The target was a DUF4258 domain-containing protein from Chloroflexota. Its binding site spanned strands, loops and helices and was rich in basic side chains. The binder was an antibody Fv.

Target: MPYRVSNHAREEAQRRGIPMELIQQVMASPGQIVAAHRGRNAYQSKVEIDGALYLVRIIVELGDPTSIITVYRTSKIEKYWSSDE

Starting Fv: VH: EVKLEESGGGLVQPGGSMKLSCVASGFTDDDYYFNWVRQSPEKGLEWVAEISGEEDVVVTYYAESVKGRFTISSDKSKRSVYLQMNNLRAEDTGIYFCSLLVDDSNYWGQGTLVTVSS VL: QAVVTQESALTTSPGETVTLTCRSSTGAKIKPDLVNWVQEKPDHLFTGLIGGNFKRTPGVPARFSGSLIGDKAALTITGAQTDDEAIYFCALIFPYPTVFGGGTKLTVL

Numbering is sequential along each chain; binder residues are marked VH or VL, and unmarked ones belong to the target. Structures and binding effects alike were predicted by computer, not measured. Each mutant was built on the reference, the best design up to that point, and compared with it.

## Mutant 1

VL Lys31Arg and VL Pro97Asn changed a CDR-L1 lysine with no steady target contact and a CDR-L3 proline that grazed Arg38. The pair was predicted to be strongly advantageous and became the reference. VL Arg31 packed against Ala35 and Gly39 and hydrogen-bonded to Asn41 and the backbones of Ala36 and Arg40, as suits a guanidinium group with several donors. VL Asn97 made a backbone hydrogen bond to Arg38. Either substitution could have driven the gain.

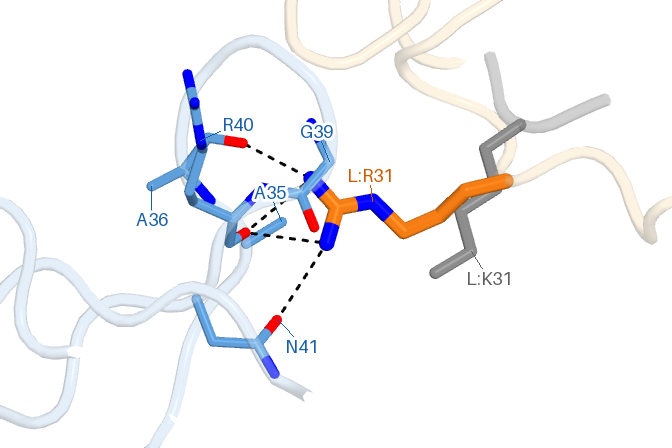
VL Lys31Arg beside Ala35, Ala36, Gly39, Arg40 and Asn41, with the old side chain gray, the new one orange and target residues blue. In every panel, a dashed line is a polar contact in that particular model; the text counts only contacts that most of the models share.

## Mutant 2

VH Asp31Met removed a CDR-H1 carboxylate that paired with Lys79 and hydrogen-bonded to Tyr80, while VL Asn97Ser altered the residue bonded to Arg38. Together they were predicted to be damaging. The serine kept the backbone bond, but the methionine only packed against Lys79 and Tyr80, so the lost polar contacts were the likelier cause.

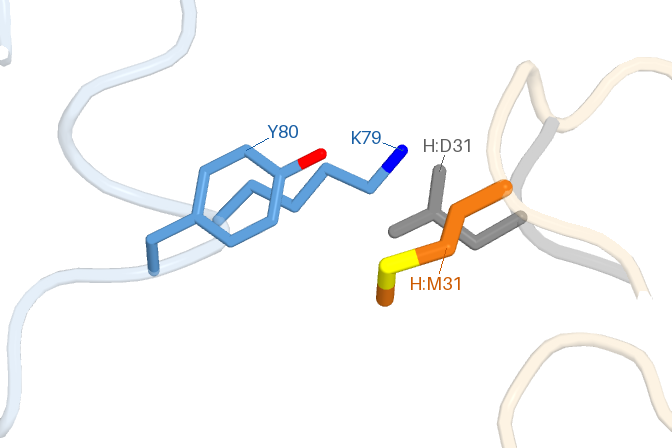
VH Asp31Met beside Lys79 and Tyr80.

## Mutant 3

VL Arg31Leu replaced the arginine spanning Ala35 to Asn41, and VL Asp33Asn changed a residue that brushed Ala35 and Ala36. The prediction was that both together were tolerated, leaving the reference in place. The leucine made no steady contact, but VL Asn33 hydrogen-bonded to the Ala36 backbone, perhaps compensating.

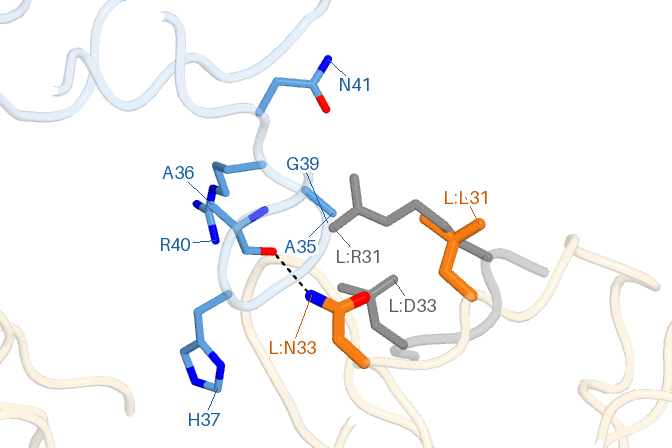
VL Arg31Leu and VL Asp33Asn near Ala35, Ala36, Gly39, Arg40 and Asn41.

## Mutant 4

VL Arg31Ile exchanged the same hydrogen-bonding arginine, this time with VL Asn97Glu at the Arg38 contact. This combination was predicted to be damaging. The isoleucine lost the arginine's contacts, and the glutamate kept the backbone bond without adding a salt bridge, so nothing evidently offset the loss.

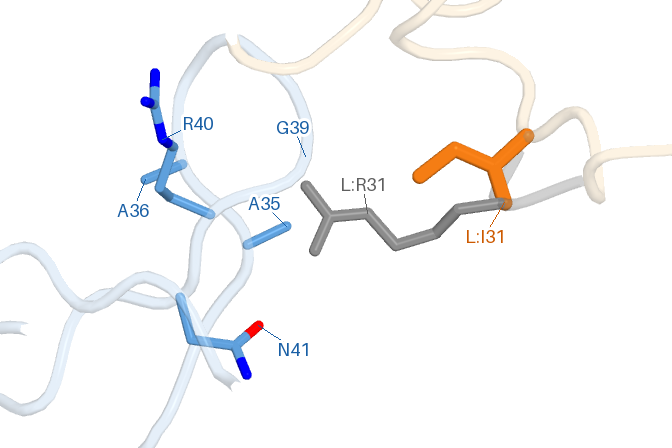
VL Arg31Ile near Ala35, Ala36, Gly39, Arg40 and Asn41.

## Mutant 5

VL Arg31Lys restored the original lysine in place of the arginine's network, and VH Gly53Ser changed a CDR-H2 residue with no steady contact. The changes were predicted to be tolerated, and the reference stayed. Neither new residue engaged the target, and two VH salt bridges to Lys79 disappeared. The contacts did not explain the neutral result, which suggested that VL Asn97 had contributed to the earlier gain.

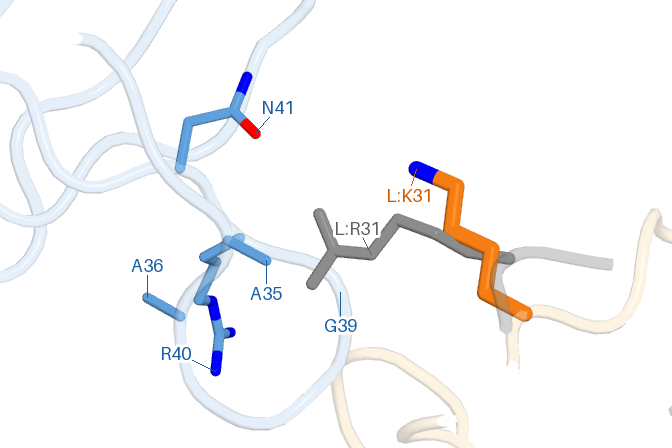
VL Arg31Lys near Ala35, Ala36, Gly39, Arg40 and Asn41.

## Mutant 6

VH Asp30Asn neutralized a residue salt-bridged to Lys76 and Lys79, and VL Tyr96Ile removed a hydrogen bond donor to Glu61. A damaging effect was predicted. The asparagine only skimmed Lys79, and the isoleucine Arg38. Losing either the charge or the hydroxyl could have been responsible.

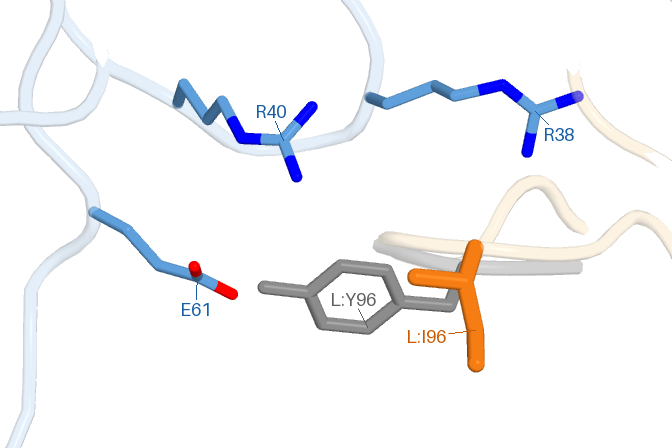
VL Tyr96Ile near Arg38, Arg40 and Glu61.

## Mutant 7

VL Arg31Tyr and VL Asp33Val replaced the arginine bonded along Ala36 to Asn41 and the aspartate lightly touching Ala35 and Ala36. They were predicted to be severely damaging. Neither new side chain held a contact. Valine, unlike the asparagine in mutant 3, had no side-chain donor for Ala36, which may partly explain the difference.

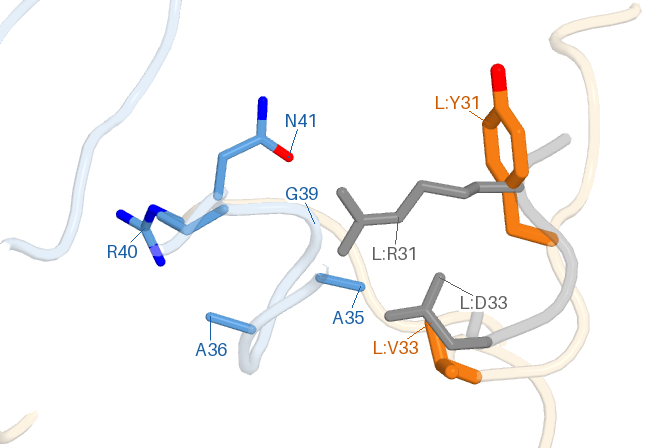
VL Arg31Tyr and VL Asp33Val near Ala35, Ala36, Gly39, Arg40 and Asn41.

## Mutant 8

VH Val58Ile, at a position without steady contact, joined VL Tyr96Lys and VL Asn97Ile, whose old residues bonded to Glu61 and Arg38, respectively. The trio was predicted to be damaging. VH Ile58 stayed unengaged and VL Ile97 kept the backbone bond. VL Lys96 formed no salt bridge with Glu61, suggesting that opposite charge could not replace the tyrosine's geometry.

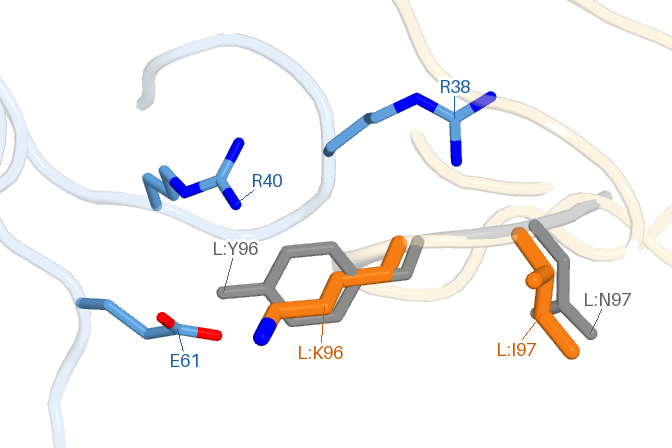
VL Tyr96Lys and VL Asn97Ile near Arg38, Arg40 and Glu61.

## Mutant 9

VH Glu50Asn removed a CDR-H2 carboxylate bonded to His37 and Arg38, while VL Pro95Tyr replaced a proline whose backbone bonded to Arg40. The net effect was predicted to be damaging. The tyrosine packed against Arg38, Gly39, Arg40 and Glu61, but the asparagine hardly reached Arg38, and VH hydrogen bonds to Tyr72 and Tyr80 shifted. Losing the glutamate probably outweighed the added packing.

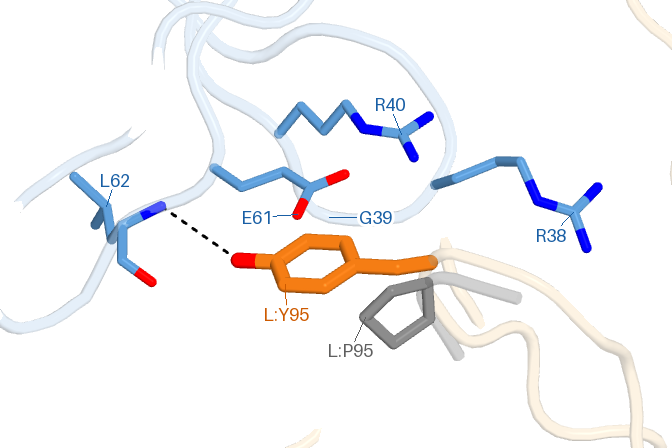
VL Pro95Tyr beside Arg38, Gly39, Arg40, Glu61 and Leu62.

## Mutant 10

VL Pro95Tyr, at the Arg40 contact, now came with VH Val57Phe, where the valine had grazed Glu12 and Arg16. Predicted to be advantageous, this mutant became the reference. VH Phe57 packed against Tyr72. VL Tyr95 kept the Arg40 backbone bond, packed against Gly39, Arg40 and Glu61, and hydrogen-bonded to the Leu62 backbone. Both rings plausibly helped by covering more surface, with VH Glu50 intact this time.

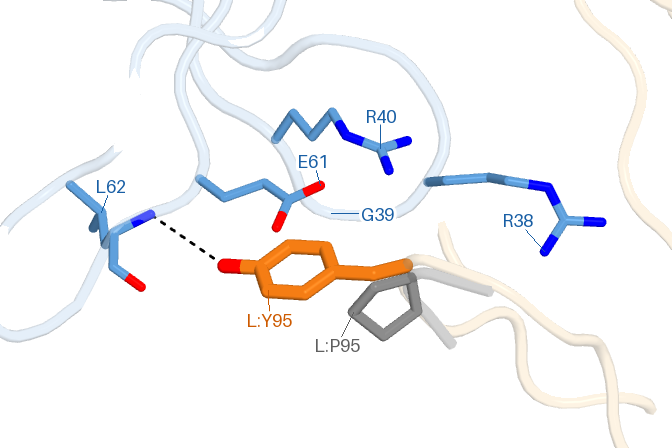
VL Pro95Tyr beside Arg38, Gly39, Arg40, Glu61 and Leu62.

## Mutant 11

VH Tyr33Ile, VL Ala28Glu and VL Leu34Val changed, in order, a residue packed against His37, one without steady contact, and one resting on Arg38 and Gly39. The set was predicted to be advantageous and was carried forward. The isoleucine still packed against His37, the glutamate stayed unengaged, and the valine's contacts became marginal. VH Glu54 regained a hydrogen bond to Tyr72, but two other polar contacts were lost, leaving the gain without a clear explanation.

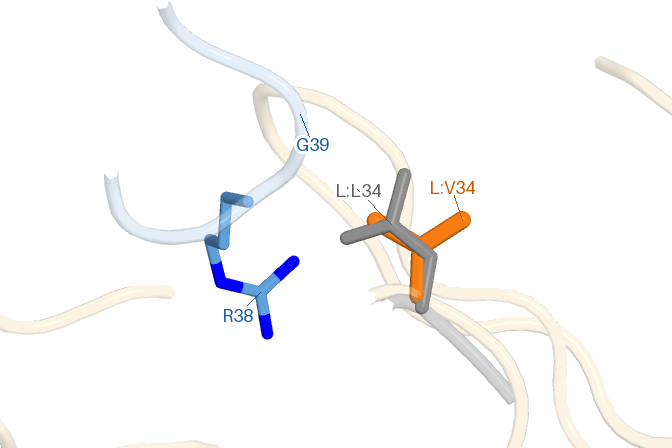
VL Leu34Val beside Arg38 and Gly39.

## Mutant 12

VL Arg31Asn shortened the arginine, by now also bonded to the Gly39 backbone, and VL Phe94Gln changed a residue whose backbone bonded to Arg38. The predicted effect was severely damaging. The asparagine lost all steady contact, while the glutamine kept the backbone bond. Since losing the arginine had sometimes been tolerated, the phenylalanine ring may also have mattered, perhaps by supporting CDR-L3.

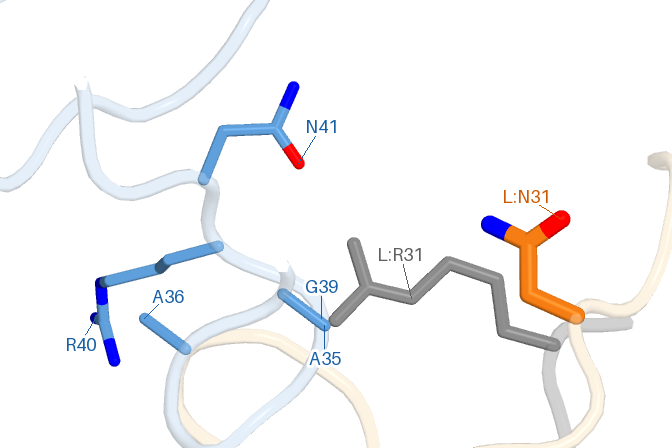
VL Arg31Asn near Ala35, Ala36, Gly39, Arg40 and Asn41.

## Mutant 13

VH Glu54Ile removed a salt bridge to Arg57 and a hydrogen bond to Tyr72; VL Thr98Gln replaced a threonine hydrogen-bonded to Arg38. These were predicted to be highly damaging. Only glancing contacts remained, the isoleucine's with Tyr80 and the glutamine's with Arg38. Both target arginines had lost a polar partner, a likely reason for the drop.

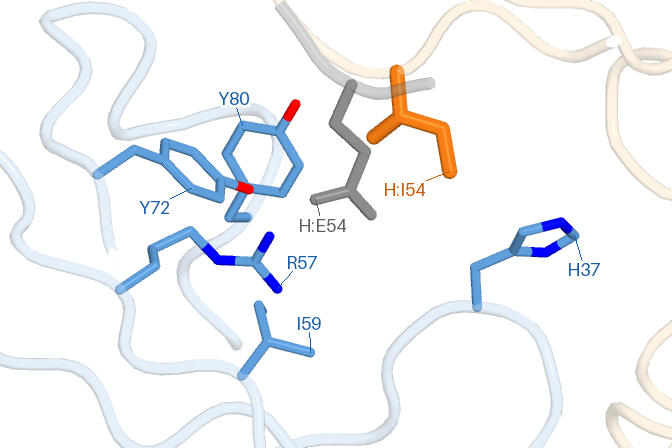
VH Glu54Ile near His37, Arg57, Ile59, Tyr72 and Tyr80.

## Mutant 14

VH Ser52Arg enlarged a serine that brushed His37, and VL Tyr95Arg replaced the ring lying across Gly39, Arg40 and Glu61. The pair was predicted to be severely damaging. VH Arg52 packed against His37. VL Arg95 formed a salt bridge with Glu61 and kept the Leu62 bond but lost Gly39 and Arg40, while VH Glu55 lost Tyr80. Two extra positive charges probably suited this basic surface poorly.

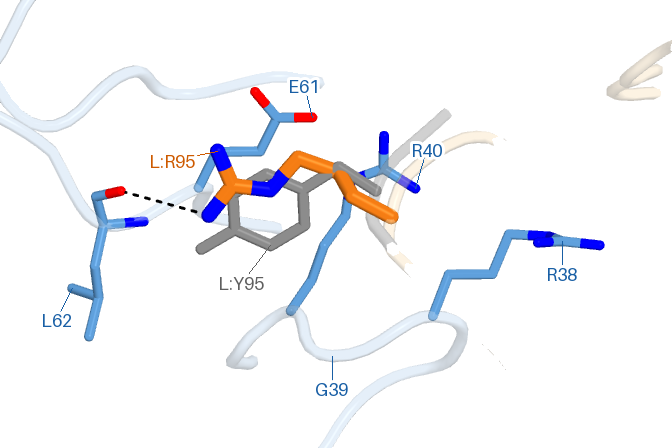
VL Tyr95Arg beside Arg38, Gly39, Arg40, Glu61 and Leu62.

## Mutant 15

VH Asp31Thr removed a salt bridge to Lys79, and VL Tyr95Phe took the hydroxyl from the tyrosine bonded to the Leu62 backbone. This was predicted to be damaging. The threonine hydrogen-bonded to Lys79, and the phenylalanine kept the packing but lost Leu62. Either polar loss might have been the cause, although VH Asp30 regained salt bridges to Lys76 and Lys79.

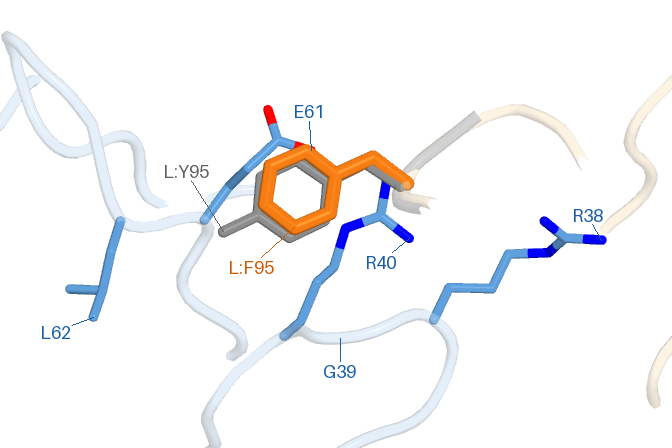
VL Tyr95Phe beside Arg38, Gly39, Arg40, Glu61 and Leu62.

## The resulting design

Mutant 11 was the best overall, with a confidently modelled interface predicted to be far better than the starting one. It carried VH Tyr33Ile and Val57Phe, plus VL Ala28Glu, Lys31Arg, Leu34Val, Pro95Tyr and Pro97Asn.

Final Fv: VH: EVKLEESGGGLVQPGGSMKLSCVASGFTDDDYIFNWVRQSPEKGLEWVAEISGEEDFVVTYYAESVKGRFTISSDKSKRSVYLQMNNLRAEDTGIYFCSLLVDDSNYWGQGTLVTVSS VL: QAVVTQESALTTSPGETVTLTCRSSTGEKIRPDVVNWVQEKPDHLFTGLIGGNFKRTPGVPARFSGSLIGDKAALTITGAQTDDEAIYFCALIFYYNTVFGGGTKLTVL

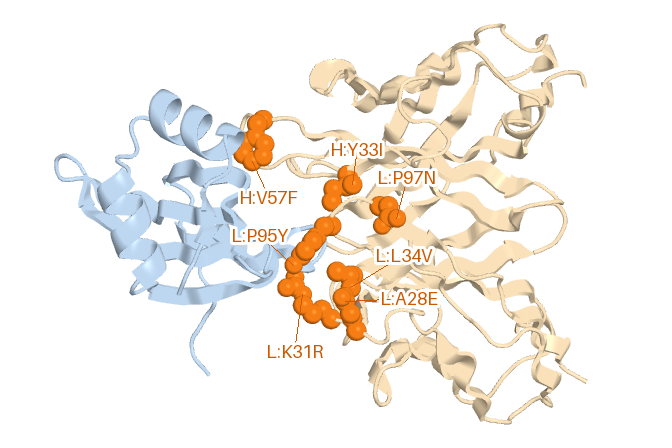
The final complex, with the target pale blue, the binder pale orange and side chains that differ from the start as orange spheres.

## What the target wanted

Every mutant combined substitutions, so preferences at single positions remain inferences. On VH, the predictions favored carboxylates facing basic residues: VH Asp31 at Lys79, VH Glu50 at His37 and Arg38, and VH Glu54 at Arg57. VH Glu55, never varied, also paired with Lys79. Nonpolar packing came from VH Ile33 on His37 and VH Phe57 on Tyr72.

On VL, they favored tyrosines at 95 and 96, whose rings packed around Glu61 and whose hydroxyls could supply hydrogen bonds. Arg38 was held by VL Thr98 and the backbones of VL Phe94 and VL Asn97; the latter bond survived every non-proline residue tried. VL Arg31 was the only residue tried there that engaged the Ala35 to Asn41 stretch, though it was not indispensable.

The predictions argued against neutralizing the interface carboxylates, trading the CDR-L3 aromatics for other side chains, or adding positive charge near His37 and Glu61, even where a new salt bridge formed.